Target, a thioredoxin domain-containing protein from Pseudomonadota: MPEIVVSDLSQLETAINESPAVLAYFSGPNCNVCKVVKPKILELLKSQFPQMDLYYVDCDALPQAASQYGVLSIPAVALFFDRKETKRLVRTFSIGELEQAISRPYELLFTD

Starting binder, a 112-residue nanobody (VHH): EVQLVESGGGLVQAGGSLRLSCVASGITVSKRQLAWYRQPPGNERDWVATIFRDEVYYADSVKGRFTVSRDNAKNTLYLQMNSLEPEDTATYYCWDWLTNIWGQGTLVTVSS

Backbone model:
């Protein structure tokens, strides 16, 4: 399953340290834009980047996300490859920008 | 040189079934991330399914009706299409993610 709902931020920290590729999606139940964007991100991952899972973070349920990850606005995507954050996209980003941010690091990790 | 050749398209009545083939050369089907896309008349290409490392992902519109499989001895990817609807009318393409190479396509027409 490509979506993982984070129950506490230690789960996301563990995923970053143990998985070669992580997409953290910071969202909230009252964010209408976040609800429109999430299915588009999931389709991008399923169609082009199936080895990358989406870690869904409800910032209302987990308010410490702001201090721990510096998330000041939602929606936000943080990309982690080989345990390092490589890119962050906040509020107004396109699926094309996200695709471009994923493509090269993903290719380097998964095409040998 | 990578080459993908689709076949098996044709005219079928709604509710019917059809199996498409994509014969590959220059790559090994079992080792590649491959996808099926389709282009309805007058529209852009839509993602149908992706296969990588024996996992298959499907667009919501085809899930439960379409099945991807492969025959490694023939280096061939298949798309089994069941319960066909007129909205499935399109030219179907296979795609190699790594090289960005497409086949020539095979036309499927579903009559009501």
């Amino acid at each position: 399953m490509p979506e993982i709902v984070v129950s506490d931020l230690s789960q996301l920290e563990t995923a970053i340290n143990e998985s070669p590729a992580v997409l953290a999606y910071f969202s909230g139940p009252n964010c209408n834009v976040c609800k429109v964007v999430k299915p588009k991100i999931l389709e991008l991952l399923k169609s082009q980047f199936p080895q990358m899972d989406l870690y869904y973070v409800d910032c209302d349920a987990l308010p410490q996300a702001a201090s721990q990850y510096g998330v000041l606005s939602i929606p936000a995507v943080a990309l982690f490859f080989d345990r390092k954050e490589t890119k962050r996209l906040v509020r107004t980003f396109s699926i094309g920008e996200l695709e471009q941010a994923i493509s090269r690091p993903y290719e380097l990790l998964f095409t040998d | 040189e990578v080459q993908l050749v689709e076949s098996g398209g044709g005219l079928v009545q709604a509710g019917g079934s059809l199996r498409l083939s994509c014969v590959a050369s220059g790559i090994t089907v079992s080792k590649r991330q491959l996808a099926w896309y389709r282009q309805p008349p007058g529209n852009e290409r839509d993602w149908v399914a992706t296969i990588f490392r024996d996992e298959v992902y499907y667009a919501d519109s085809v899930k439960g009706r379409f099945t991807v499989s492969r025959d490694n001895a023939k280096n061939t990817l298949y798309l089994q299409m069941n319960s066909l609807e007129p909205e499935d009318t399109a030219t179907y393409y296979c795609w190699d993610w790594l090289t960005n190479i497409w086949g020539q396509g095979t036309l499927v027409t579903v009559s009501s």

The site spanned two neighbouring stretches of the target. One ran from a helix bearing E43, K46, S47 and Q48, through a loop containing F49, P50 and Q51, into a strand. The other was the C-terminal helix, with Y106 and E107, and its tail of T111 and D112. Numbering is sequential along each chain and follows no antibody scheme. All structures and binding outcomes here were computed by a model, and none was measured.

In the starting nanobody, Q33 of CDR1 and W97 of CDR3 both hydrogen-bonded to the backbone of target Q48. Framework W47 lay against target E43, K46 and S47. CDR2 met that helix and the following loop through T50, F52 and Y57, while L98 of CDR3 rested on target T111. Each round mutated the template, meaning the best binder so far.

Round 1 made F52→I + Y57→V in CDR2, after which the binder was predicted to hold the target about as tightly as the template did. I52 kept the phenylalanine's contact with target Q51 and added P50, while V57 kept the tyrosine's contact with target K46 but lost P50. Elsewhere, binder Q33 gained a hydrogen bond to target Y106, and binder W47 and W97 lost target E43 and T111, respectively. Gains and losses may have cancelled, and the template was retained.

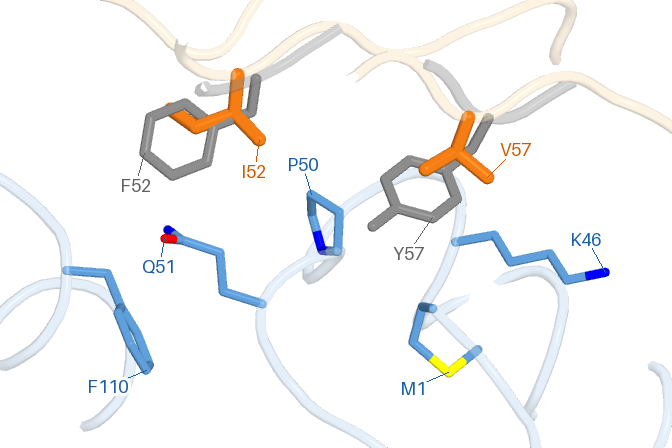
F52→I + Y57→V near target K46, P50 and Q51, with old side chains in gray, new ones in orange and target residues in blue. Throughout, dashed lines are the polar contacts of just the one model drawn; only those that persist from model to model count as bonds in the text.

The W97→Q variant of round 2, set against the template, was a far weaker binder in the model. The tryptophan had tied the two stretches of the site together, touching target Q48, F49, Y106, E107 and T111. The variant could not be placed reliably, probably because a flexible polar side chain cannot cover the surface that an indole ring does.

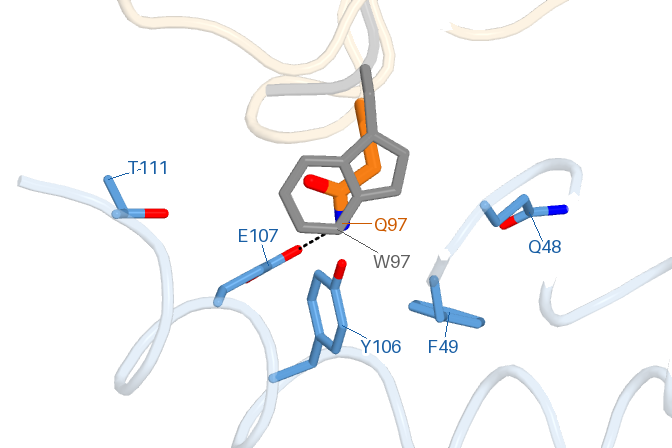
W97→Q among target Q48, F49, Y106, E107 and T111.

When F52→H was made in round 3, predicted binding went down sharply. The phenyl ring had leaned on target Q51, and with the more polar imidazole the model found no dependable complex. Keeping an aromatic ring was apparently not enough.

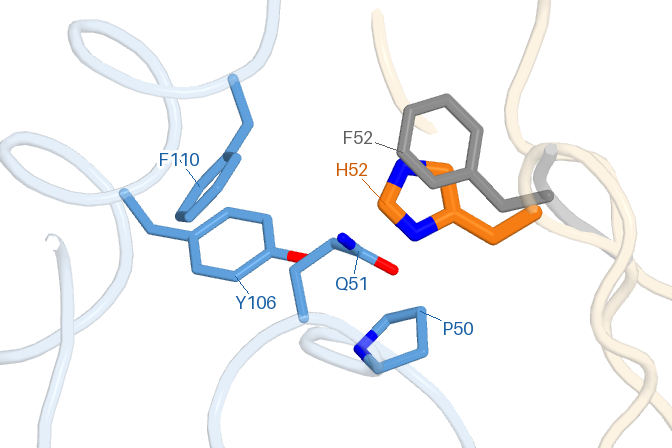
F52→H laid onto the template's pose, beside target P50, Q51, Y106 and F110.

In round 4, computed affinity following L98→G turned out much lower. The leucine had packed against target T111, whereas the variant had no settled position on the target. Glycine removes the side chain and frees the backbone, which may also have unsettled binder W97 next door.

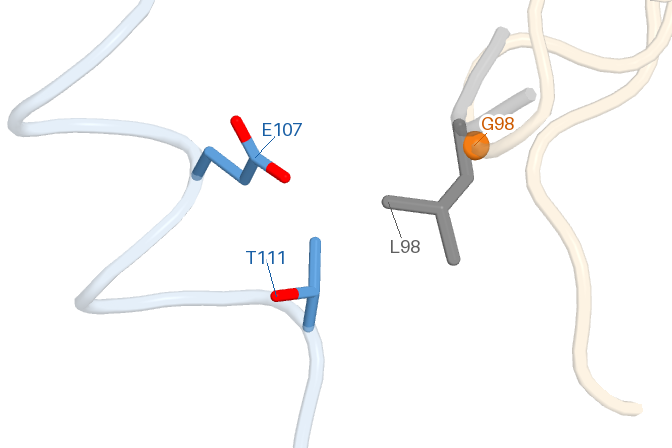
L98→G superimposed on the template's pose, with target E107 and T111.

After L98→Y in round 5, the binder was expected to hold the target far more loosely than the template did. No trustworthy structure showed what became of the contact with target T111. A rigid ring may have fitted beside the target's tail less well than an aliphatic chain.

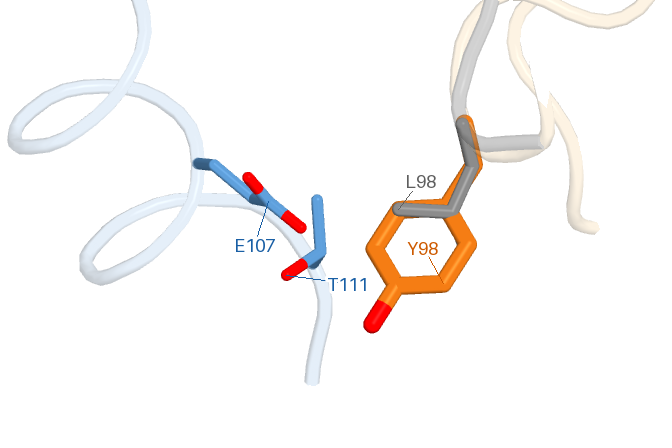
L98→Y placed in the template's pose, next to target E107 and T111.

Round 6's F52→R variant was modelled as a much weaker binder than the template. A long, positively charged side chain replaced the ring against target Q51. Charged groups are costly to pull out of water without a partner, but the complex was too uncertain to confirm that explanation.

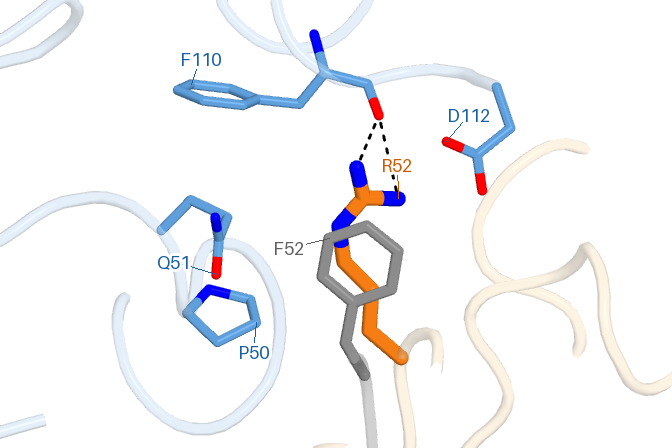
F52→R with target P50, Q51, F110 and D112.

With F52→D in round 7, predicted binding fell steeply. The short carboxylate replaced the ring beside target Q51, and no convincing arrangement emerged. Both charges had now fared badly, which suggested that the sign of the charge was not the issue.

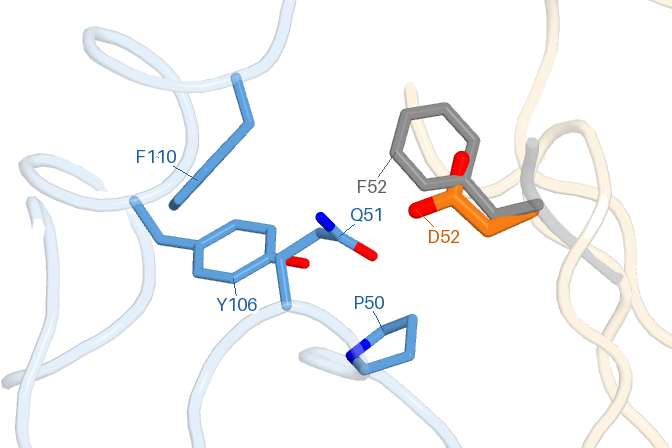
F52→D overlaid on the template's pose, near target P50, Q51, Y106 and F110.

Modelled affinity following Y57→W + L98→R, in round 8, turned out about unchanged. W57 stayed on target P50 and exchanged K46 for M1. Where leucine had touched target T111, R98 formed salt bridges with target E107 and D112, a natural pairing for that acidic end of the chain. Binder F52 also reached target T111 and binder W97 gained a hydrogen bond to target Q48, while binder T50 lost its packing against target S47. The new contacts brought no net gain, and the pair was not adopted.

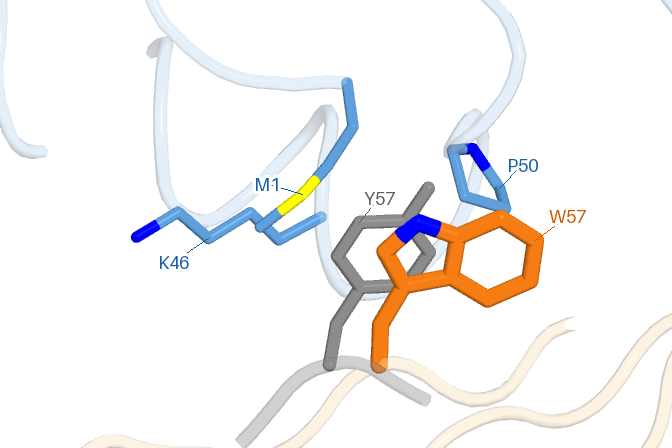
Y57→W beside target M1, K46 and P50.

After Q33→Y in round 9, the binder's predicted grip was far looser than the template's. This CDR1 glutamine had hydrogen-bonded to the backbone of target Q48 and sat against target P50. The variant's placement was unresolved, but a bulky phenol probably could not reproduce that close polar fit.

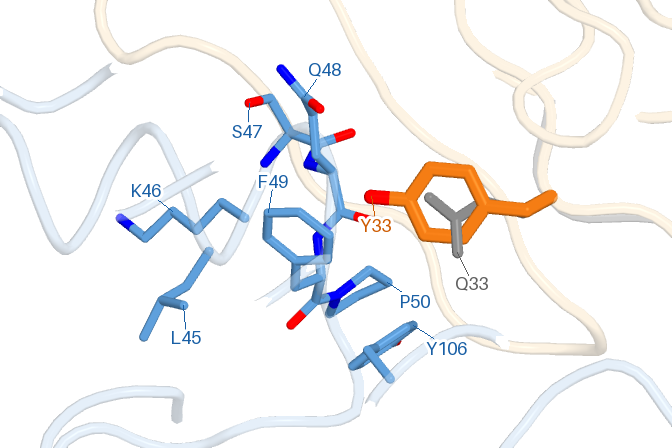
Q33→Y laid onto the template's pose, with target L45 through P50 and Y106.

The E55→Q variant of round 10 was computed to be a weaker binder than the template. The CDR2 glutamate had only grazed target Q51, and its neutral counterpart gave no reliable complex. So marginal a contact did not explain the loss.

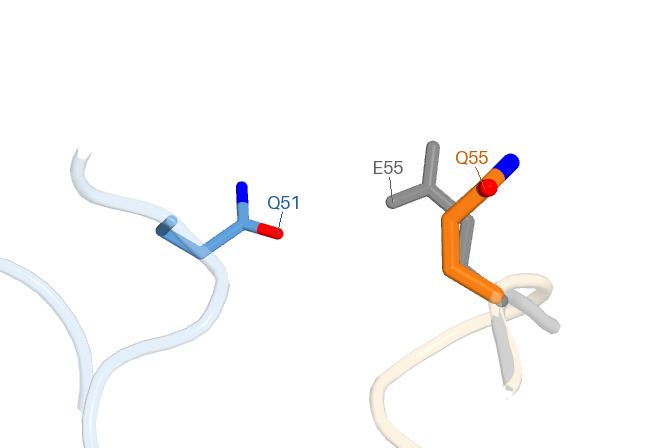
E55→Q superimposed on the template's pose, near target Q51.

When round 11 introduced T50→K + Y57→W, modelled binding dropped a long way. Binder T50 had packed against target S47 and hydrogen-bonded to its backbone, while binder Y57 had covered target K46 and P50. The new contacts could not be established. Since W57 had been tolerated in round 8, a long lysine in the threonine's place was the likelier cause, although neither mutation was tested alone.

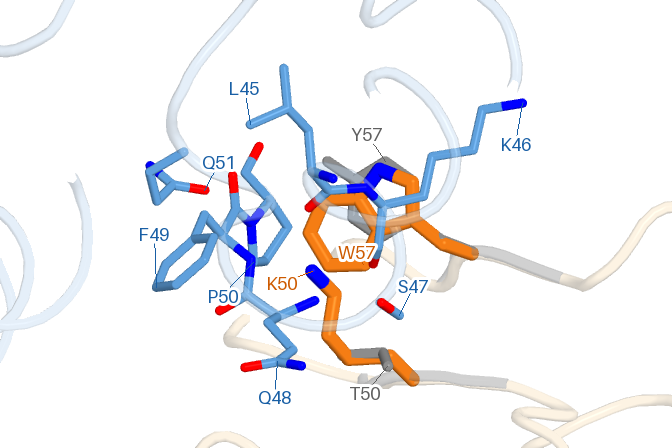
T50→K + Y57→W placed in the template's pose, along target L45 through Q51.

In round 12, predicted affinity following Y57→V came out lower. The tyrosine had spanned target K46 and P50, and valine left the binding geometry uncertain. The same mutation had been tolerated alongside F52→I in round 1, perhaps because I52 took over the contact with target P50.

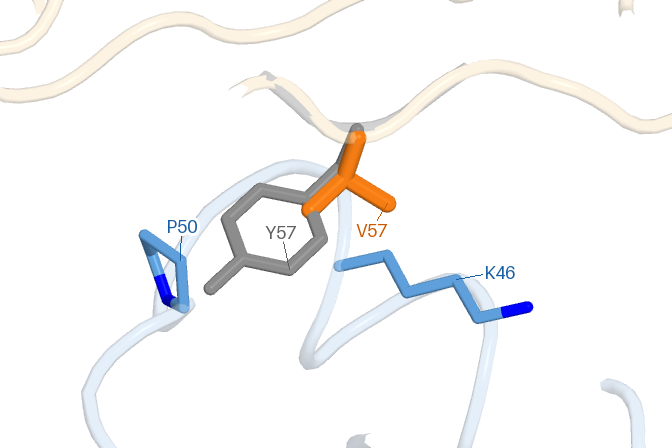
Y57→V overlaid on the template's pose, with target K46 and P50.

After Y57→I in round 13's place in the sequence of position-57 substitutions is considered below; round 13 itself made W97→M, and the binder was predicted to hold on much more loosely than the template did. Nothing dependable replaced the tryptophan's broad packing or its hydrogen bond to the backbone of target Q48. Taken with round 2, this suggested that hydrophobicity alone could not substitute for a large, flat ring with a hydrogen-bond donor.

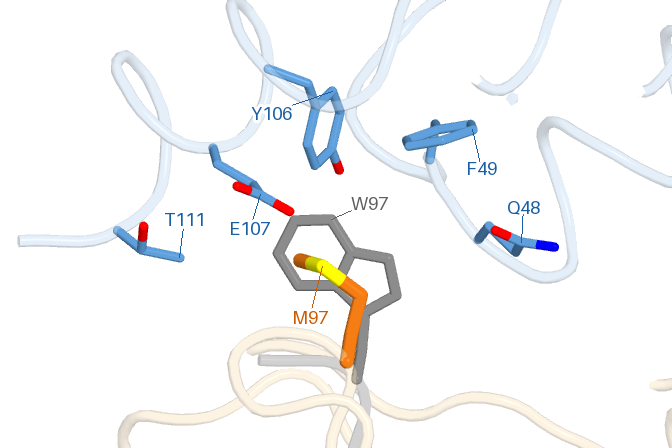
W97→M among target Q48, F49, Y106, E107 and T111.

Set against the template, the Y57→I variant of round 14 was a far weaker binder by prediction. It gave up the ring lying on target K46 and P50 and had no well-defined bound position. Aromatic faces pack well against proline and the aliphatic stem of lysine, which a β-branched side chain may do poorly. Why isoleucine cost more than valine was unclear.

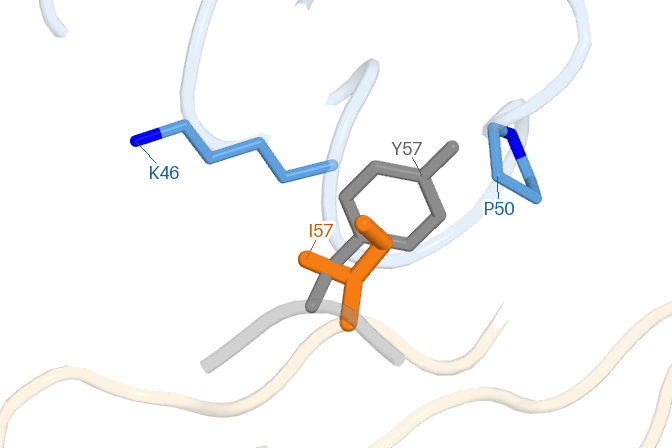
Y57→I beside target K46 and P50.

With R53→K + L98→R in round 15, predicted binding went up. In CDR2, R53 had brushed target Q51, whereas K53 made no lasting contact. R98 traded the leucine's packing against target T111 for glancing contacts with target E107, T111 and D112. Attraction to the acidic tail may have helped, but these contacts were faint and neither mutation was isolated. Both were carried forward in the new template.

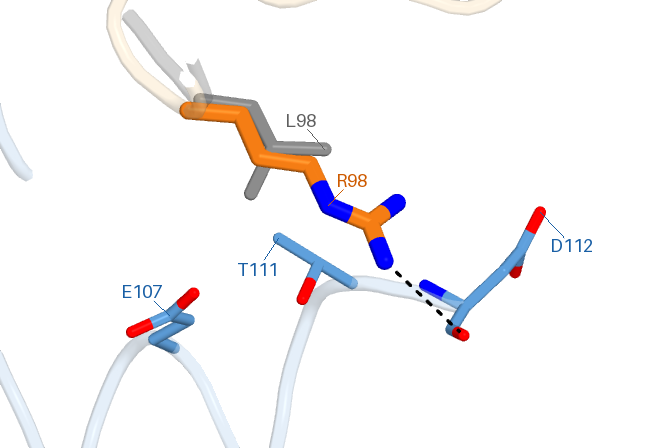
L98→R with target E107, T111 and D112.

Computed affinity following F52→S, in round 16, turned out higher. Serine only skimmed target P50 and Q51, where the ring had pressed on Q51. Binder K53 now packed against target Q51, and binder Y57 lost a contact it had made with target M1 in the template. A small, neutral side chain may have let CDR2 settle in a way that histidine, arginine and aspartate had not, though those were tried on the earlier template. S52 was kept.

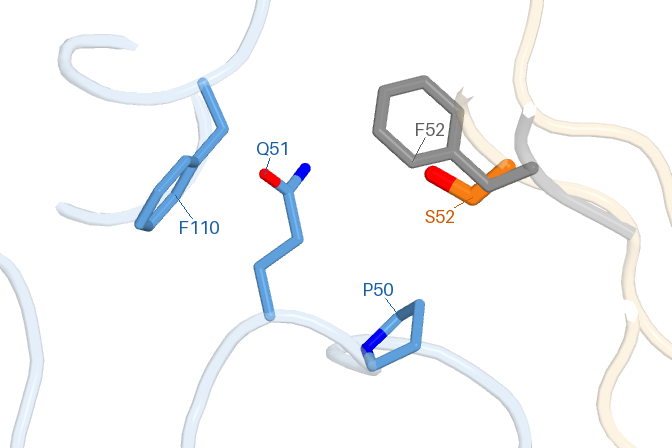
F52→S near target P50, Q51 and F110.

After E55→R in round 17, the binder was modelled as holding the target far more tightly than the template did. The glutamate had no persistent contact in that template. Arginine formed a salt bridge with target D53 and a hydrogen bond to the backbone of target P50, so its reach and reversed charge plausibly supplied a new anchor. Binder T50 and S52 also gained packing against target P50, and binder Q33 hydrogen-bonded to target Y106, while binder K53 left target Q51. This variant became the template.

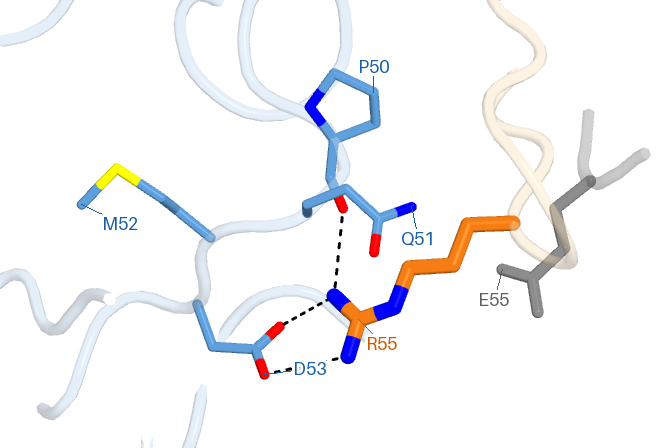
E55→R with target P50, Q51, M52 and D53.

The R32→N + R98→N variant of round 18 was a much weaker predicted binder than the template. Position 32 in CDR1 had no stable target contact before or after. R98 had rested on target T111, which N98 hardly reached. The binder also lost Q33's hydrogen bond to target Y106, T50's packing against target P50 and S52's backbone hydrogen bond to target Q51. Removing two positive charges may have shifted the whole interface, but the blame could not be divided. Neither mutation was kept.

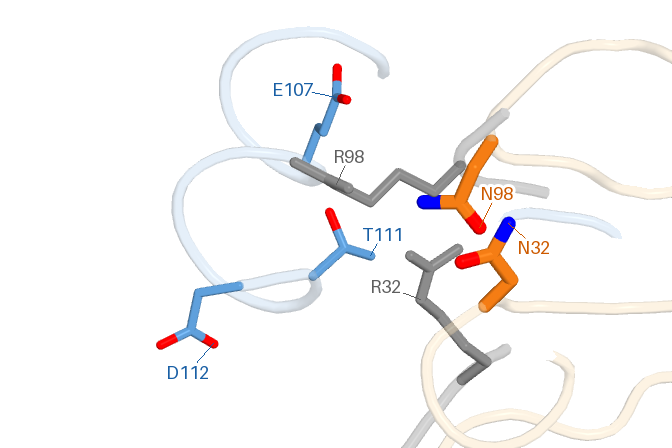
R32→N + R98→N, with target E107, T111 and D112.

When R98→Y was made in round 19, computed binding went down heavily. Tyrosine kept the arginine's packing against target T111 and added E107, so packing did not explain the result. Lost positive charge near the acidic tail may have mattered, but tyrosine had also done badly in place of neutral leucine, suggesting that the ring itself was unsuitable. R98 stayed.

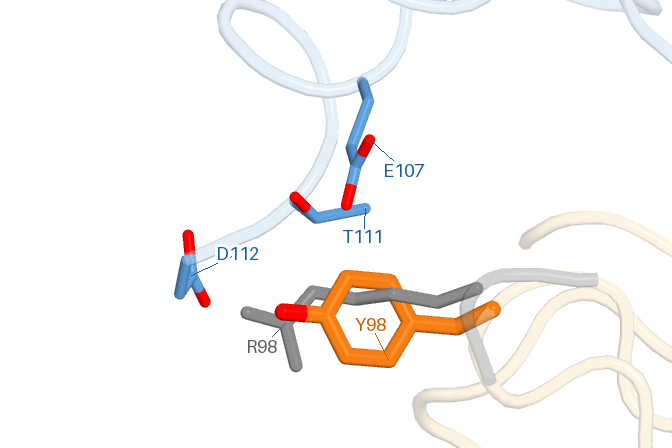
R98→Y beside target E107, T111 and D112.

The best design was that of round 17, carrying F52→S + R53→K + E55→R + L98→R, and it was predicted to bind far more strongly than the starting nanobody.

Final sequence: EVQLVESGGGLVQAGGSLRLSCVASGITVSKRQLAWYRQPPGNERDWVATISKDRVYYADSVKGRFTVSRDNAKNTLYLQMNSLEPEDTATYYCWDWRTNIWGQGTLVTVSS

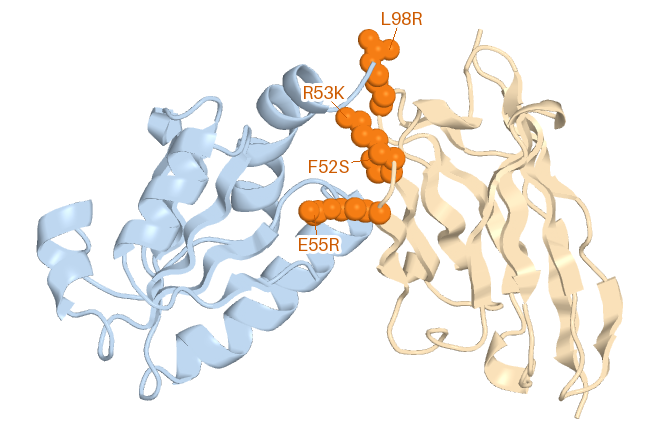
The final complex, with the target in pale blue, the binder in pale orange and side chains that differ from the start as orange spheres.

The predictions favored a binder that gripped the exposed backbone around target S47 to Q51 while also reaching the C-terminal helix. Binder W97 bridged the two regions, and neither glutamine nor methionine could replace it. Binder Q33 and T50 supplied compact polar groups for hydrogen bonds to the target backbone, and W47, never mutated, covered the adjoining helix. Position 57 generally preferred an aromatic ring over target K46 and P50.

In CDR2, the predictions favored arginine at 55, paired with target D53, and a small, neutral serine at 52, which in the final complex packed against target P50 and hydrogen-bonded to Q51. Arginine was also favored at 98 beside the acidic tail, although its gain over leucine was never separated from that of K53. The predictions argued against histidine or a charged residue at 52, a lone β-branched substitution at 57, tyrosine at 33, glutamine at 55, and glycine or tyrosine at 98. Lysine at 50 and asparagine at 32 and 98 also looked worth avoiding, though only on the evidence of paired mutations.